# Editing an antibody Fv against a DUF2624 protein

The target was a DUF2624 domain-containing protein from Beduini massiliensis.

Target sequence: MNLKENYLHIQSLTLSKLKRICQDYQCRINDYDLNIILQIIKNNVYALVTAHYHPVLYNEIEKETNISVCHQFKPIIQDSILLF

Starting Fv, numbered sequentially along each chain: VH: QVQLVQSGAEVKKPGSSVKVSCKASGGTFSDYAVGWVRQAPGQGLEWVGSVLPNVDVENYARKFQGRVTITADKSSNIAYMELTSLRFEDTAVYYCARGVIIVQSYRGKGEQYYLDVWGQGTTVTVSS VL: QSALTQPPSASGSPGQSVTISCTGTYNNIGIGNYVSWYQQHAGKVPKLMIFEDSKRPSGVPDRFSGSKSGNTASLTVSGLQAEDEADYYCSSRDSGDNERVFGGGTKLTVL

The two are predicted to dock like this:
């Protein structure tokens, strides 16, 4: 079980790593919006690892960016690709 | 309806330890923070510490650092608080409470939660 | 002493409004950290009344309202009733030391 390692891993995530993940998912999200997402994720690691909070996490991403950006990023969260 | 049921009252001597349990029934607390708050006789509420079970991260109030250990057993739905080197001033009612995580904006700073369900409390009396 | 300062007491007559203040510092309320409010009747366990500054849980009457400005959060109890007589505590996270803090409590008396 990598519970604490996931927490530390997310805290160390960089924009460069997130951009590479987005390329693999064919996301068309600009650097400004990706940086907003990165900060939301780092601020909400418990919500990221806990499916119960995902709807509220998506709503926060959409609010700080837009509906299109949120829809493009949502599969990355759903597939747990940011976790080990 | 989720209920938090705590272990029974304890009478302890100075220098000893106490371990209080908190069991969630009617739901799980692994999706939540588990907080511990105490209240000395005639006094206000004082935060002792918390655990985030799904990331296994603990935080303790500085005054308890080194004397308190907070754990959660996700499979049994039981959380524990152990306080060691007990002093007379540790006499209090100890509450466990379930913390609902607050999703933060871009500008947020660190994990936040509010305590929505409280246990009945466990009276710990430290006397010689 | 608590990092969140509340008046030790407040009072009002039935039907009136009472506001209880909770003043923190930059590192807690001032930086924008959320405030929650708890009611505790004598001999009872605390009960959540307000979360995320101004939201009410299901079952809490709408005569309880919360607000926040600058370093100060406020709980307002309108249409004061005898059953509102209790101790009230504010709580927030302190970002400087990463602790949850409670105010010292306010004993609300209904005259």

All structures and effects on binding were computed, not measured.

## Step 1: VH Asn54Asp + Gly108Ser

Asn54Asp + Gly108Ser probably impaired binding severely, according to the predictions. In the starting design, Asn54 in CDR-H2 hydrogen-bonded to target Tyr46 and Thr50, and the Gly108 backbone in CDR-H3 to target Asn43. The variant could not be placed reliably. Aspartate lacks asparagine's side-chain donor and serine restricts the backbone, so either could have been responsible.

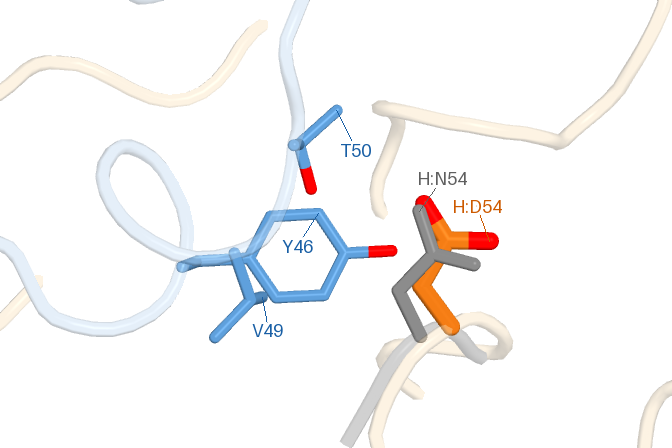
VH Asn54Asp, overlaid on the earlier pose near target Tyr46, Val49 and Thr50, with the old side chain gray, the new one orange and the target blue. These views use one predicted model apiece and draw its polar contacts as dashes; the description keeps to bonds found in a majority of the models.

## Step 2: VH Val55Leu

Within CDR-H2, Val55Leu increased predicted affinity and became the incumbent. Valine had packed against target Tyr7 and Tyr46; leucine also reached Val45 and Val49. Fuller coverage of this hydrophobic patch apparently outweighed the loss of backbone hydrogen bonds from VH 55 and 56 to target Lys4.

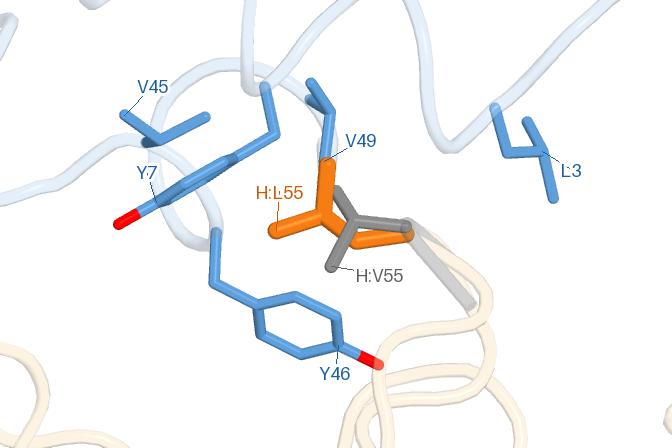
VH Val55Leu among target Tyr7, Val45, Tyr46 and Val49.

## Step 3: VH Leu52Phe + Asn54Asp + Tyr106Ile

Leu52Phe + Asn54Asp + Tyr106Ile greatly weakened modelled binding, leaving no dependable pose. Leu52 had rested on target Tyr46, while Tyr106 in CDR-H3 spanned target Ile36, Gln39 and Glu64. Isoleucine may have been too short for that surface, but Asn54Asp was again a suspect.

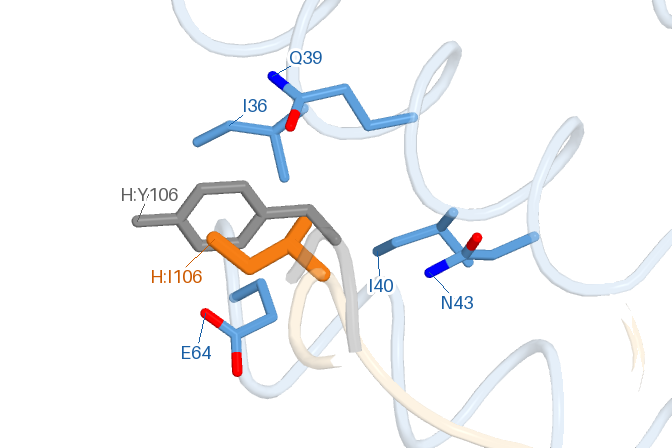
VH Tyr106Ile beside target Ile36, Gln39, Ile40 and Glu64.

## Step 4: VH Leu52Phe + Asp56Tyr

With Leu52Phe + Asp56Tyr, predicted binding went up, and both edits were carried forward. Phe52 kept the contact with target Tyr46, now ring against ring. Tyr56 touched target Leu3, whereas aspartate had also touched Lys4. Target Tyr46 gained packing from VH Glu111 but lost its contacts with VH Tyr32 and Asn54. Better aromatic packing was plausible, though neither edit was tested alone.

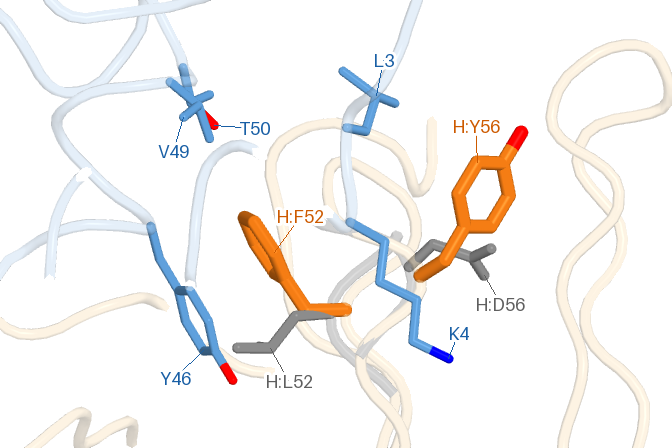
VH Leu52Phe + Asp56Tyr near target Leu3, Lys4 and Tyr46.

## Step 5: VH Tyr56Glu + Glu111Asp + VL Arg100Tyr

The VH Tyr56Glu + Glu111Asp + VL Arg100Tyr variant was predicted to outperform the incumbent and replaced it. Glu56 stayed on target Leu3. Asp111 in CDR-H3 retained glutamate's hydrogen bonds to the target Val45 and Tyr46 backbone, adding packing on Val45 and a backbone bond to Asn43. The shorter acid may have drawn the loop closer: VH Gly110 also bonded to Asn43, though some contacts elsewhere were lost. Neither residue at VL 100, in CDR-L3, touched the target consistently. The credit could not be divided.

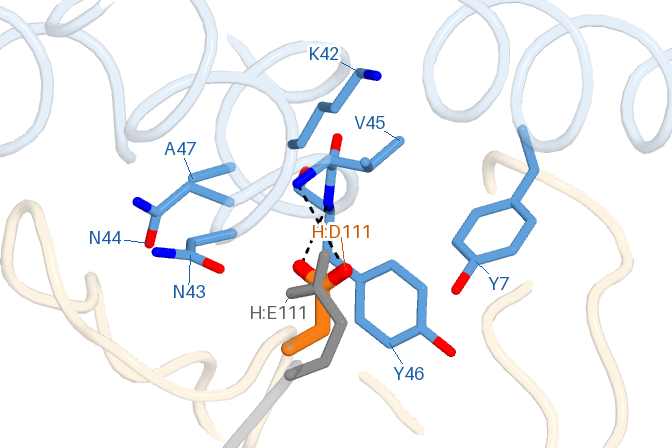
VH Glu111Asp beside target Asn43, Asn44, Val45 and Tyr46.

## Step 6: VH Ile102Leu

In the model, Ile102Leu made the binder much less sticky toward the target. Both side chains only grazed target Asn44, and VH Glu56 even gained a backbone bond to target Lys4. The contacts did not explain the drop; isoleucine's branching may have helped shape CDR-H3.

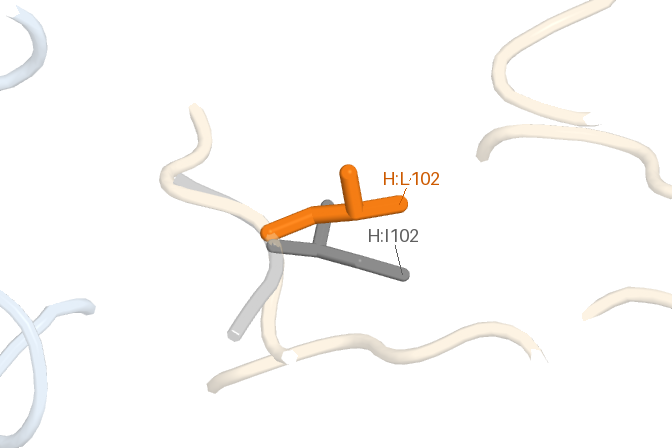
VH Ile102Leu, with no target residue near enough to draw.

## Step 7: VH Leu55Ser

Leu55Ser probably did great harm to binding, as modelled. In the incumbent, Leu55 packed against target Tyr7, Tyr46 and Val49 and again shared a backbone bond with Lys4. Serine gave no trustworthy pose. This single edit suggested that a small polar side chain could not serve the hydrophobic patch.

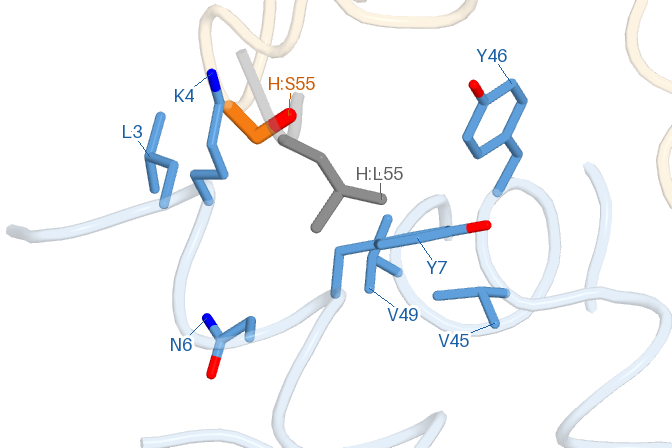
VH Leu55Ser, overlaid on the earlier pose near target Tyr7, Tyr46 and Val49.

## Step 8: VH Leu55Thr + Ser105Arg

Leu55Thr + Ser105Arg sharply decreased the binder's computed affinity, and its placement became uncertain. Threonine brought a hydroxyl and less reach to leucine's patch, echoing the serine result. However, arginine also added bulk and charge where the Ser105 backbone had bonded to target Asn43.

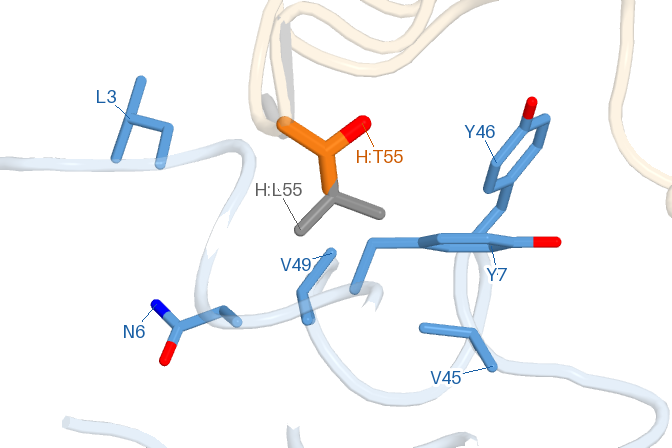
VH Leu55Thr, overlaid on the earlier pose near target Tyr7, Tyr46 and Val49.

## Step 9: VH Asp31Gly + Gly108Pro

Asp31Gly + Gly108Pro weakened predicted binding drastically, with no settled pose. Glycine removed the CDR-H1 side chain that lay against target Thr50 and His52. Proline, rigid and lacking a backbone NH, could have disrupted the bond from VH 108 to target Asn43.

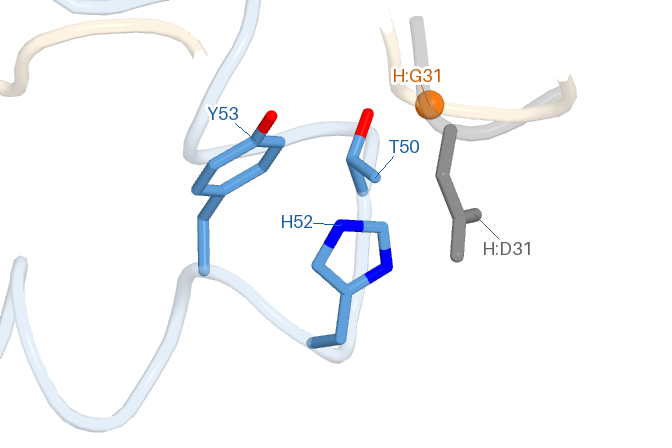
VH Asp31Gly near target Thr50, His52 and Tyr53.

## Step 10: VH Phe52Leu + Asn54Asp + Gln104Ile

Predicted binding went far down with Phe52Leu + Asn54Asp + Gln104Ile. The edits removed the ring facing target Tyr46, charged the partner of target Thr50, and added branching where the Gln104 backbone bonded to target Asn44. As with every Asn54Asp variant, no convincing pose emerged, although that edit was never isolated.

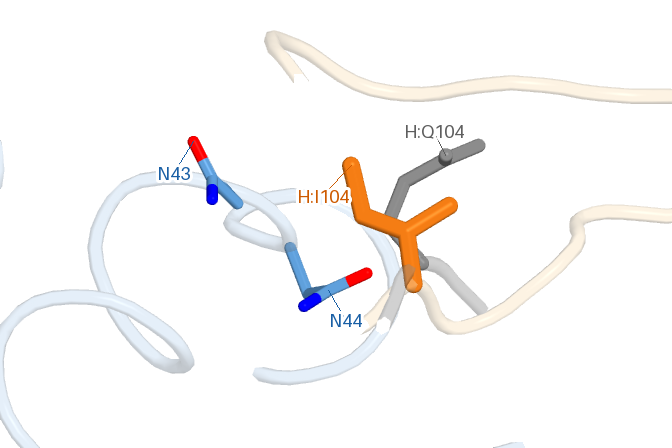
VH Gln104Ile beside target Asn43 and Asn44.

## Step 11: VH Tyr32Phe + Phe52Met + Leu55Ala

Tyr32Phe + Phe52Met + Leu55Ala performed far worse than the incumbent in the predictions. Met52 still packed on target Tyr46, and Phe32 in CDR-H1 gained a backbone bond to it, where tyrosine had merely brushed target Tyr53. Ala55 kept target Lys4 and Tyr46 but lost Tyr7 and Val49, consistent with a need for hydrophobic bulk. VH Tyr106 also lost its bond to target Asn43.

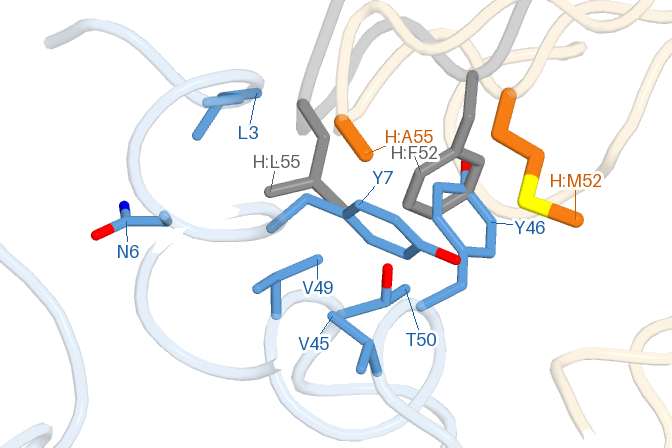
VH Leu55Ala + Phe52Met near target Tyr7, Tyr46 and Val49.

## Step 12: VH Gln104Arg + Arg107Tyr + Asp111Trp

Gln104Arg + Arg107Tyr + Asp111Trp rendered the modelled binder far less sticky, and no pose was credible. Gln104 had bonded to target Asn44, while Arg107 only skimmed Asn43. Tryptophan was the likeliest cause, since it could not accept aspartate's hydrogen bonds from the target backbone, but this remained an inference.

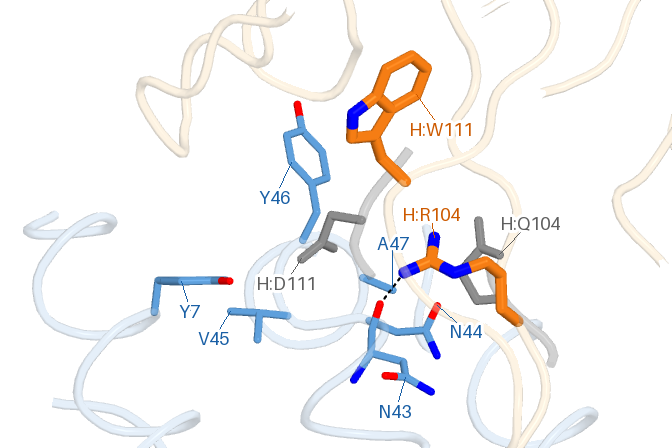
VH Asp111Trp + Gln104Arg around target Asn43, Asn44, Val45 and Tyr46.

## Step 13: VH Glu56Asp + Gly110Lys

Glu56Asp + Gly110Lys was predicted to impair binding heavily. Asp56 still met target Leu3. Lys110 lost glycine's backbone bond to target Asn43, making only faint contact with it and Gln11, and VH Asp111 slipped off target Val45. Lysine may have disturbed a closely fitted turn.

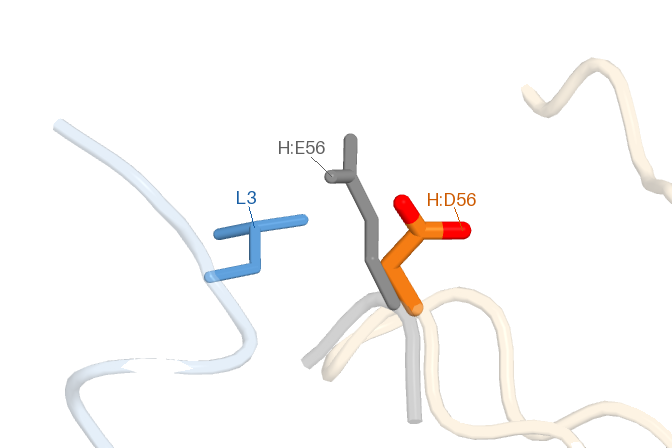
VH Glu56Asp beside target Leu3.

## Step 14: VH Asn54Pro + Ser105Ala + Asp111Glu

Asn54Pro + Ser105Ala + Asp111Glu greatly decreased predicted affinity. Pro54 traded the bond to target Thr50 for packing on Tyr46, and Ala105 lost the backbone bond to target Asn43. Glu111 bonded to the target backbone at Tyr46 and Ala47 instead of Val45 and Tyr46. The whole pose shifted, and new packing elsewhere apparently failed to offset the lost hydrogen bonds.

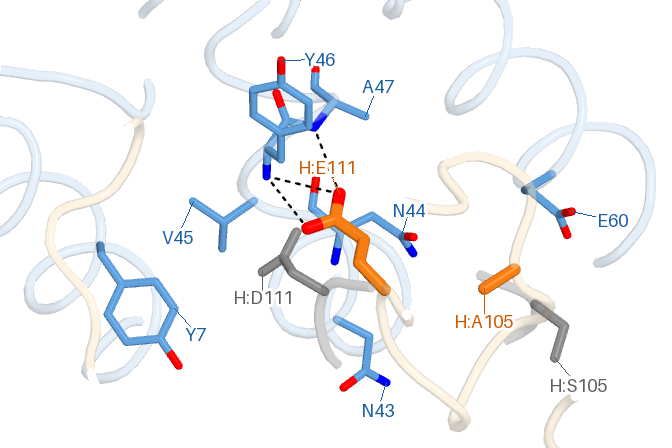
VH Asp111Glu + Ser105Ala near target Asn43, Asn44, Tyr46 and Ala47.

## Step 15: VH Phe52Tyr + Glu56Tyr

Phe52Tyr + Glu56Tyr markedly weakened computed binding. The tyrosines kept their predecessors' contacts with target Tyr46 and Leu3, respectively. However, VH Leu55 and Val57 lost target Tyr7, and VH Glu58 lost its salt bridge to target Lys4. Tyr56 had featured in the gain at step 4, so the new hydroxyl at VH 52 or the changed context may have mattered.

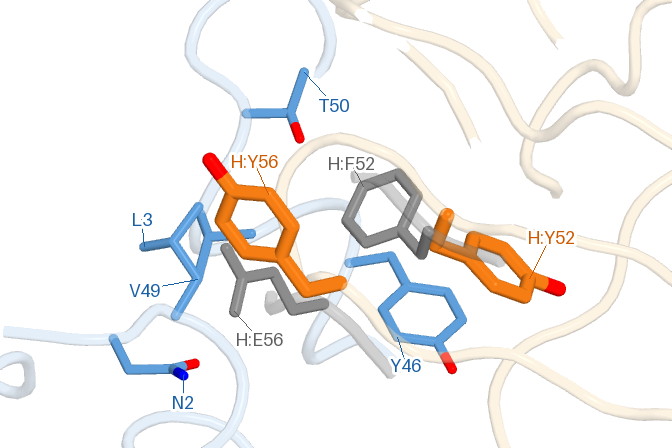
VH Glu56Tyr + Phe52Tyr near target Leu3, Tyr46 and Thr50.

## Step 16: VH Asp31Leu + Asn54Trp

With Asp31Leu + Asn54Trp, expected binding fell steeply and the pose was unresolved. Both edits put larger, hydrophobic side chains beside target Thr50, where Asp31 had packed and Asn54 had hydrogen-bonded. Crowding or lost polarity could have been responsible.

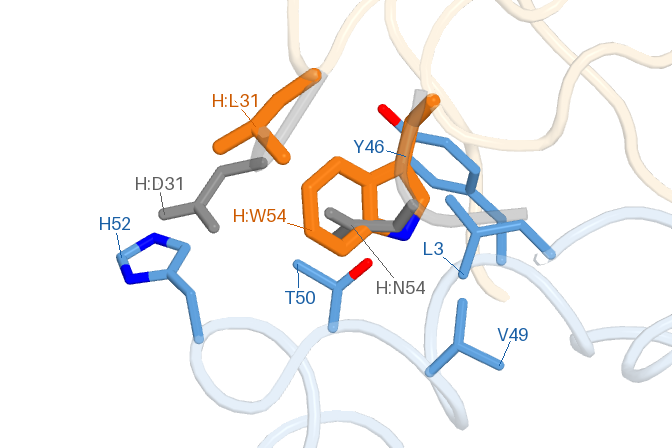
VH Asp31Leu + Asn54Trp near target Tyr46, Thr50 and His52.

## The final design and the target's preferences

The best design came from step 5 and carried VH Leu52Phe + Val55Leu + Asp56Glu + Glu111Asp + VL Arg100Tyr. It was predicted to bind far better than the start, with moderate confidence in the interface.

Final sequence: VH: QVQLVQSGAEVKKPGSSVKVSCKASGGTFSDYAVGWVRQAPGQGLEWVGSVFPNLEVENYARKFQGRVTITADKSSNIAYMELTSLRFEDTAVYYCARGVIIVQSYRGKGDQYYLDVWGQGTTVTVSS VL: QSALTQPPSASGSPGQSVTISCTGTYNNIGIGNYVSWYQQHAGKVPKLMIFEDSKRPSGVPDRFSGSKSGNTASLTVSGLQAEDEADYYCSSRDSGDNEYVFGGGTKLTVL

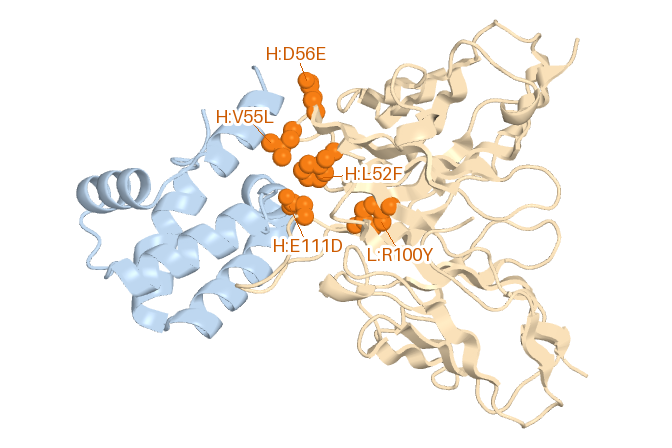
The final complex, with the target pale blue, the binder pale orange and side chains differing from the start as orange spheres.

The predictions favored a VH-led interface around target Tyr46. The clearest preference was for leucine at VH 55, covering target Tyr7, Tyr46 and Val49. VH Phe52 and Ile101 also packed on Tyr46, while VH Val103 and Tyr106 covered the helical surface at target Val56, Leu57, Ile36 and Ile40. VH 56 met target Leu3 with varied side chains, and VH Glu58 paired with target Lys4.

On evidence from combined edits, the predictions also favored small polar residues at VH 31 and 54 beside target Thr50, and a short acid at VH 111 against the target Val45 and Tyr46 backbone. Glycines at VH 108 and 110 appeared to help the CDR-H3 backbone grip target Asn43.

The changes to avoid were small or polar side chains at VH 55, leucine at VH 102 and, less certainly, replacement of VH Asn54 or added bulk at VH 108, 110 and 111.